Interviewer: A glutamate stands on a strand of this target, a polymer-forming cytoskeletal protein from Akkermansia, offering a negative charge amid greasy side chains. The binder is an antibody Fv, numbered sequentially along each chain.

The target, possibly a single domain, is: MPVTAVSARCSHCSAYIKLDDITLHSRTHRTKVQTCGCVTVQANADLKGLHIECRDLILNGKASGDLLCSGICKIKADQHISGTLRARRLTVEKKTAVLVTGGVHVENAWIQGTLEGALTAEGTVTIHRHAKFLGDITARRLVIEEGGIHQGSLTRLS

The starting design is: VH: QVQLQESGPGLVKPSETLSVTCTVSGGSSSFSRYAYGWIRQPPGKGLEWIGSIQYGVSPSYNPSLKSRVTISVDTSKNQFSLKLSSVTAADTAVYYCARPLLVTRRGGSSYHYNPFEHWGQGTLVTVSS VL: DIQMTQSPSTLSASVGDSVTITCRASQSVLIRLAWYQQKPGKAPKLLIYKASTLQSGVPSRFSGSGSGTEFTLTISSLQPDDFATYYCQQYLDTPLTFGQGTKLEIK

How do they meet?

Designer: That glutamate, E116, forms a salt bridge with VL R32. VL L30 and I31 lie against target A97, V98 and L99, VL D93 pairs with target K132, and VH CDR-H3 reaches target I149 and Q151. Every structure and effect on binding here comes from computation, not experiment. Each mutant is built on the reference, the best design so far, and compared with it.

Interviewer: What does VH T104S do to the interaction with the target?

Designer: It tightens the predicted interaction, so this mutant becomes the reference. The replacement removes a methyl group in CDR-H3. Neither threonine nor serine touches the target steadily, so the contacts leave the gain unexplained.

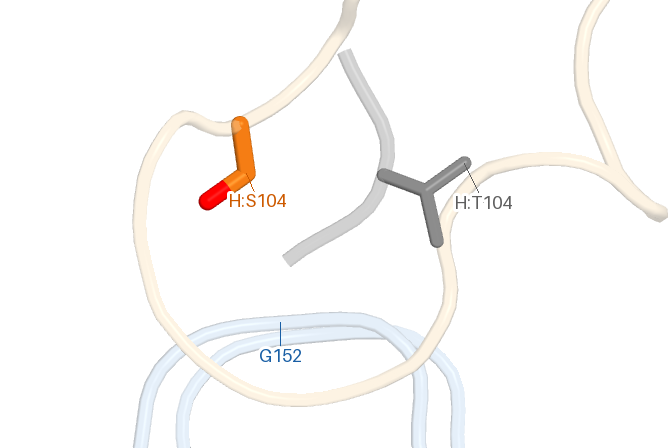
VH T104S near target G152, with the old binder overlaid on the new pose; in close-ups the old side chain is gray, the new one orange and target residues blue. Here and below, any dashes link polar atoms that lie close in one sampled model; the text counts only contacts that most of the models share.

Interviewer: What does VL R32Q do to affinity?

Designer: It lowers predicted affinity, and arginine stays. In CDR-L1, R32 bridges to target E116, rests on L134 and hydrogen-bonds to Q151. Glutamine keeps the L134 contact, but loses Q151 and offers E116 only a neutral hydrogen bond, probably a poorer match for a carboxylate. VL I31 also shifts from target L99 to E116.

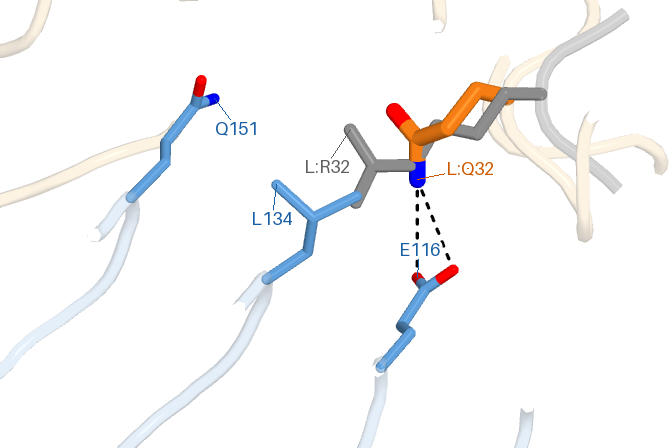
VL R32Q with target E116, L134 and Q151.

Interviewer: Does VL D93Y leave binding intact?

Designer: Yes, predicted binding is essentially untouched, and the reference stands. This CDR-L3 position trades its salt bridge with target K132 for a hydrogen bond to T114. Either the new bond compensates or the bridge contributes little.

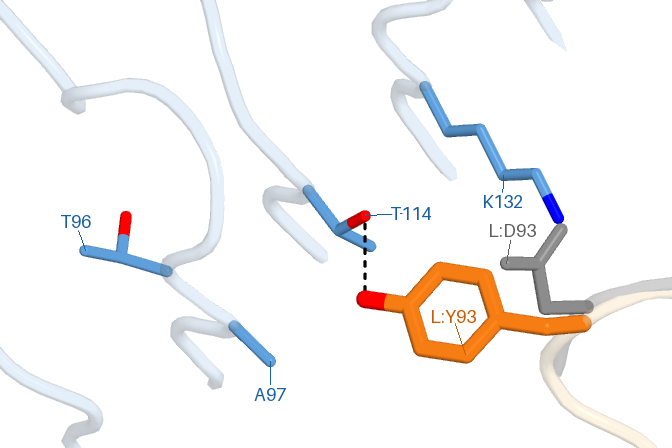
VL D93Y with target T96, A97, T114 and K132.

Interviewer: Following VH R106N and VL R32Y together, how does the binder compare with the reference?

Designer: It is predicted to bind far worse, and both are dropped. VH R106 only grazes target G152 and S153, while VL R32 engages E116, L134 and Q151. Tyrosine cannot form that salt bridge, but the mutant has no reliable pose, and I cannot divide the blame.

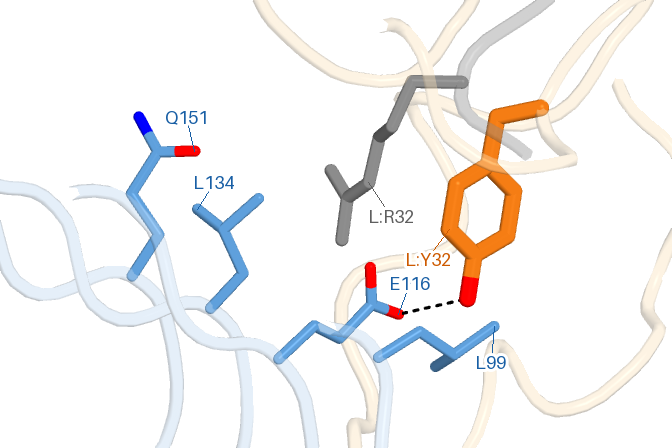
VL R32Y with target L99, E116, L134 and Q151.

Interviewer: Does VH G108A leave binding unchanged?

Designer: Yes, as modelled, so glycine stays. It brushes target H150, and alanine brushes both H150 and G152. There seems to be room for a methyl here, but little for it to grip.

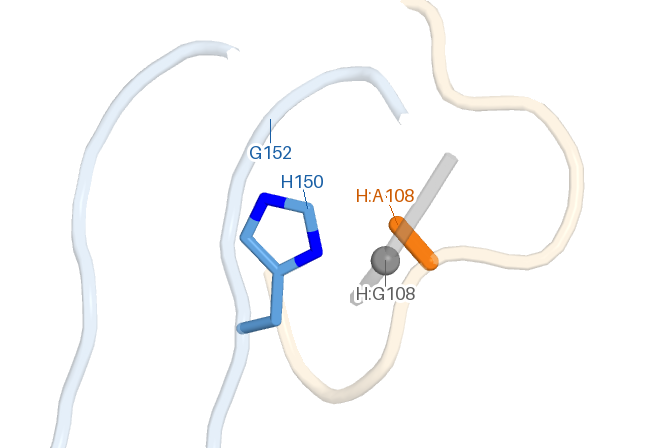
VH G108A with target H150 and G152.

Interviewer: Does VH H112Q make the binder stick better?

Designer: No, predicted binding stays roughly where it is, and histidine remains. It has no lasting target contact, and glutamine only just reaches target Q151. Exchanging polar side chains at the fringe apparently matters little.

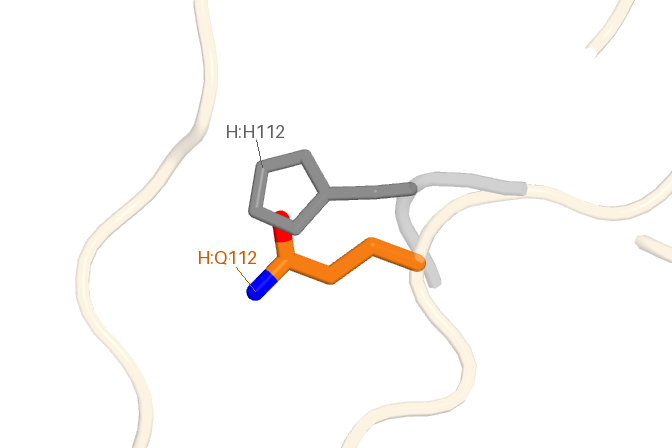
VH H112Q, with no target residue close enough to draw.

Interviewer: Say what VL L30G with VL I31V does to the interaction.

Designer: The pair loosens the predicted interaction severely and is discarded. L30 covers target A97 and V98, and I31 covers L99. Both replacements remove hydrocarbon facing that greasy strand, and glycine also frees the backbone. Either could matter, and no dependable pose emerges to show what happens.

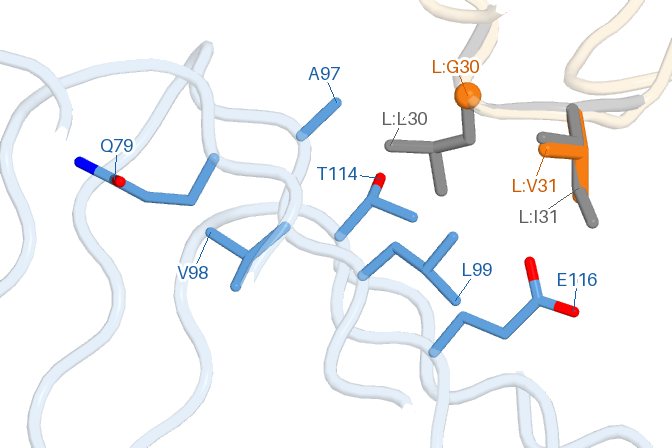
VL L30G and I31V overlaid on the earlier pose, with target Q79, A97, V98, L99, T114 and E116.

Interviewer: How does VH Y113L affect affinity?

Designer: It raises predicted affinity, giving a new reference. Tyrosine lies against target K132 and I149; leucine gives up those contacts and hydrogen-bonds to Q151 through its backbone. VL L30 gains packing on target L99 and VL R32 on E116, although framework VL S67 loses its hydrogen bond to H80. Perhaps removing the ring lets the loops settle more snugly.

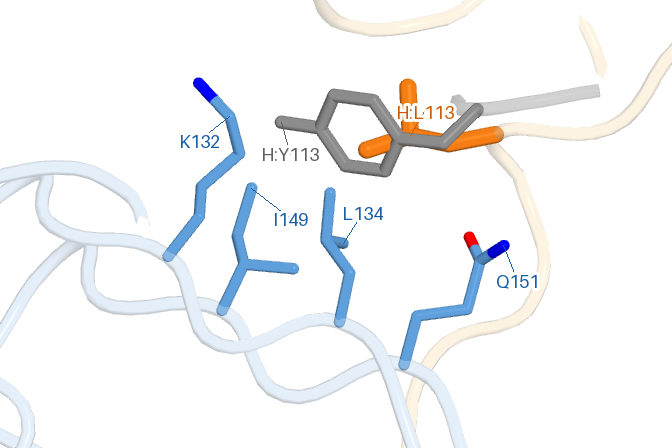
VH Y113L with target K132, L134, I149 and Q151.

Interviewer: Is binding intact after VL R32K?

Designer: No, predicted binding is badly impaired, with no trustworthy pose, so arginine stays. It packs against target E116 and L134 while pairing with the glutamate. Lysine keeps the charge, so charge alone seems insufficient. With glutamine also falling short, I infer that the site suits arginine's reach and its flat guanidinium group, which can both pack and donate hydrogen bonds.

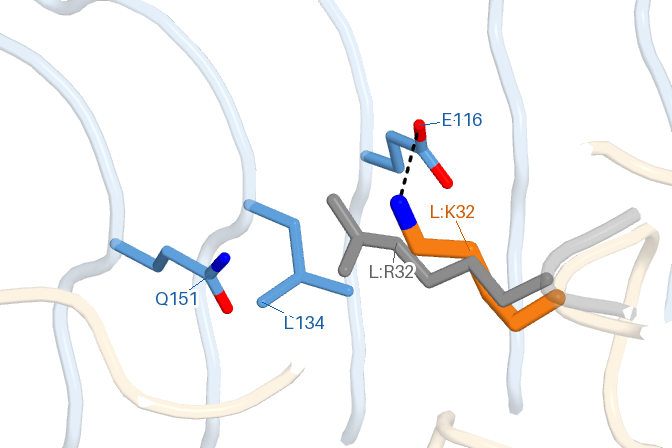
VL R32K with target E116, L134 and Q151.

Interviewer: After VH S109V, how does the binder compare with the reference?

Designer: It is predicted to bind comparably, and serine is kept. Serine hydrogen-bonds to the backbone of target G152, whereas valine, lacking a hydroxyl, finds no steady partner. The pose shifts: VH R106 gains hydrogen bonds to target S153 and T155, and VH Y111 leans on Q151, which may offset the loss.

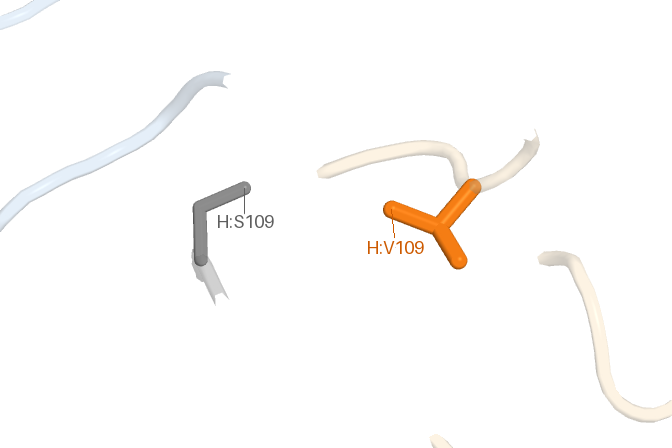
VH S109V, with the old binder overlaid on the new pose and no target residue close enough to draw.

Interviewer: Do VH S104N and VL S28R together leave binding unchanged?

Designer: No, predicted binding goes up, and both enter the reference. VH 104 still has no steady target contact. In CDR-L1, S28 simply rests against target D78; the longer, positive arginine adds a salt bridge to it, packs against A97 and hydrogen-bonds to the K95 backbone. VH R105 also settles onto target S153. The VL arginine is a tempting explanation, but neither replacement appears alone, and VH 104 has already mattered without a steady contact.

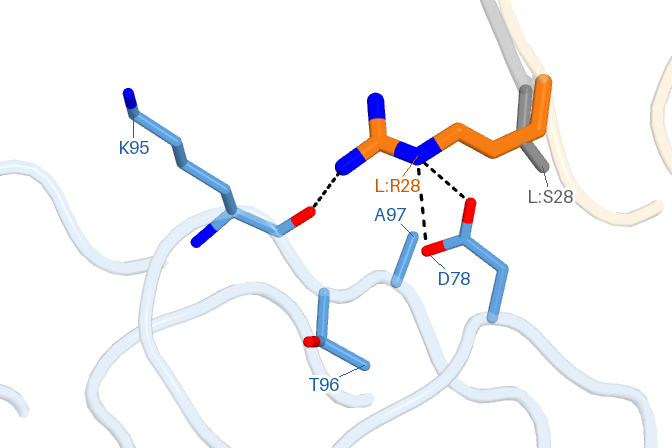
VL S28R with target D78, K95, T96 and A97.

Interviewer: Does the binder stick better with VH S110F and VH L113I?

Designer: No, predicted binding is much worse, and neither is retained. S110 sits against target I149, and the L113 backbone bonds to Q151. Phenylalanine might crowd the first spot, and isoleucine, branched near the backbone, might distort the second. With the pose uncertain and the replacements paired, both remain guesses.

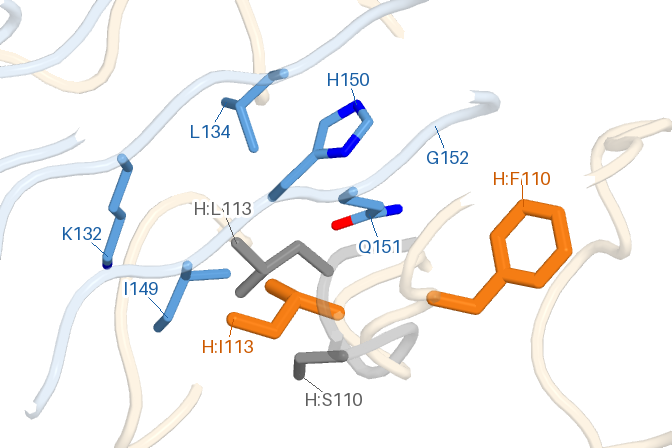
VH S110F and L113I with target K132, L134, I149, H150, Q151 and G152.

Interviewer: What happens to the interaction with VH Y111N?

Designer: The modelled interaction loosens greatly, so tyrosine stays. It only skims target Q151 and G152, and asparagine still skims Q151. The larger losses lie elsewhere: VH R105 leaves target D136 and S153, and VH N114 loses its hydrogen bond to Q151. VH L113 gains packing on target K132 and VL R32 a bond to Q151, evidently not enough. The ring may hold CDR-H3 in shape.

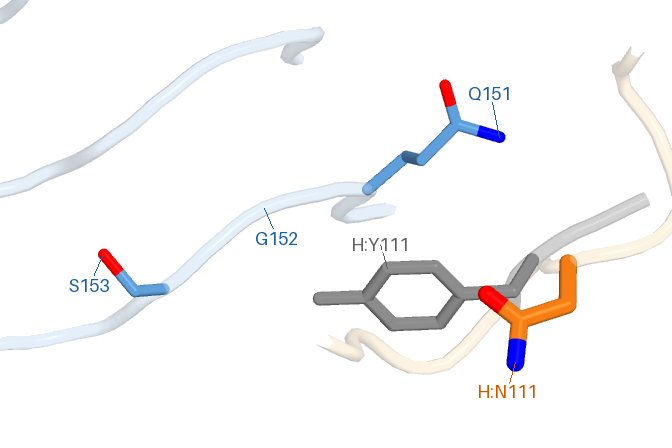
VH Y111N with target Q151, G152 and S153.

Interviewer: What do VH L113K and VL L30A do to affinity?

Designer: They lower predicted affinity sharply and are set aside. Lysine brings a positive charge to the position that bonds to target Q151, near K132, while alanine shortens the side chain covering A97 and V98. Repulsion and lost packing are both plausible, but the mutant cannot be placed with confidence and neither replacement is isolated.

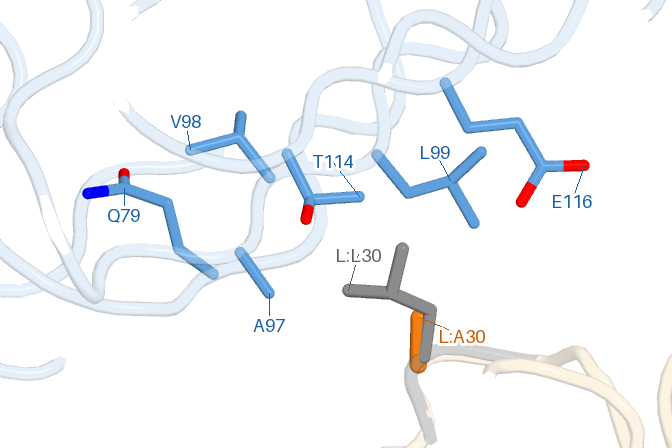
VL L30A overlaid on the earlier pose, with target Q79, A97, V98, L99, T114 and E116.

Interviewer: Does VH N114D leave binding intact?

Designer: No, it impairs predicted binding, so asparagine stays. Its amide hydrogen-bonds to target Q151, while aspartate, similar in shape but charged and unable to donate, hardly touches it. VH R105 moves from target D136 and S153 to Q151, and VH G108 loses its backbone bond with G152. The disturbance seems to spread along the loop.

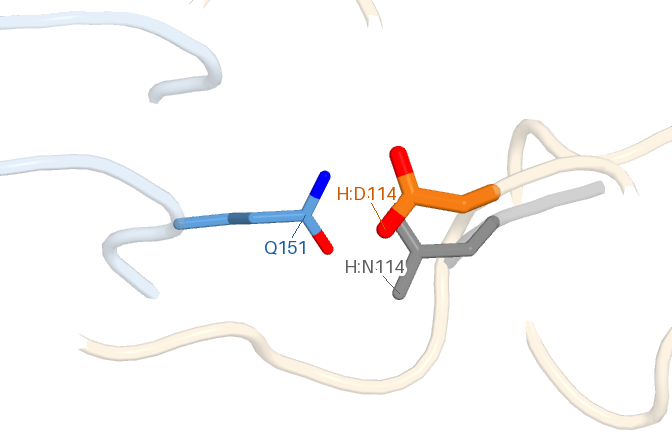
VH N114D with target Q151.

Interviewer: Which design comes out best overall?

Designer: The one carrying VH T104N, reached by way of serine, VH Y113L and VL S28R. It is predicted to bind far better than the start, with a confidently modelled interface.

Its sequence is: VH: QVQLQESGPGLVKPSETLSVTCTVSGGSSSFSRYAYGWIRQPPGKGLEWIGSIQYGVSPSYNPSLKSRVTISVDTSKNQFSLKLSSVTAADTAVYYCARPLLVNRRGGSSYHLNPFEHWGQGTLVTVSS VL: DIQMTQSPSTLSASVGDSVTITCRASQRVLIRLAWYQQKPGKAPKLLIYKASTLQSGVPSRFSGSGSGTEFTLTISSLQPDDFATYYCQQYLDTPLTFGQGTKLEIK

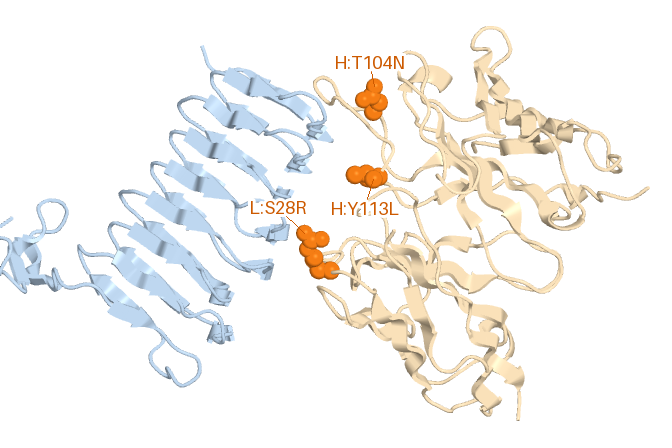
The whole final complex, target pale blue and binder pale orange, with side chains that differ from the start as orange spheres.

Interviewer: What does this target want from a binder?

Designer: From VL, the predictions favor arginine at 32, pairing with target E116 and lying on L134. They also favor full-sized hydrophobic residues at 30 and 31 over target A97 to L99, and arginine at 28 facing D78, although that evidence comes only from paired replacements.

From VH, they favor a CDR-H3 that meets the target backbone to backbone, with R106, G108 and S109 bonding to target L154, G152 and H150, while R105 pairs with D136. Target Q151 is best served by leucine at VH 113, bonding through its backbone, and a neutral amide at VH 114. VH 111 should keep its tyrosine despite its faint contact. VL 93 and VH 108, 109 and 112 each tolerate the replacement tried.

The predictions argue against lysine or glutamine at VL 32, asparagine at VH 111 and aspartate at VH 114. Less certainly, they discourage shrinking the VL hydrophobic pair or combining a bulky VH 110 with isoleucine at VH 113.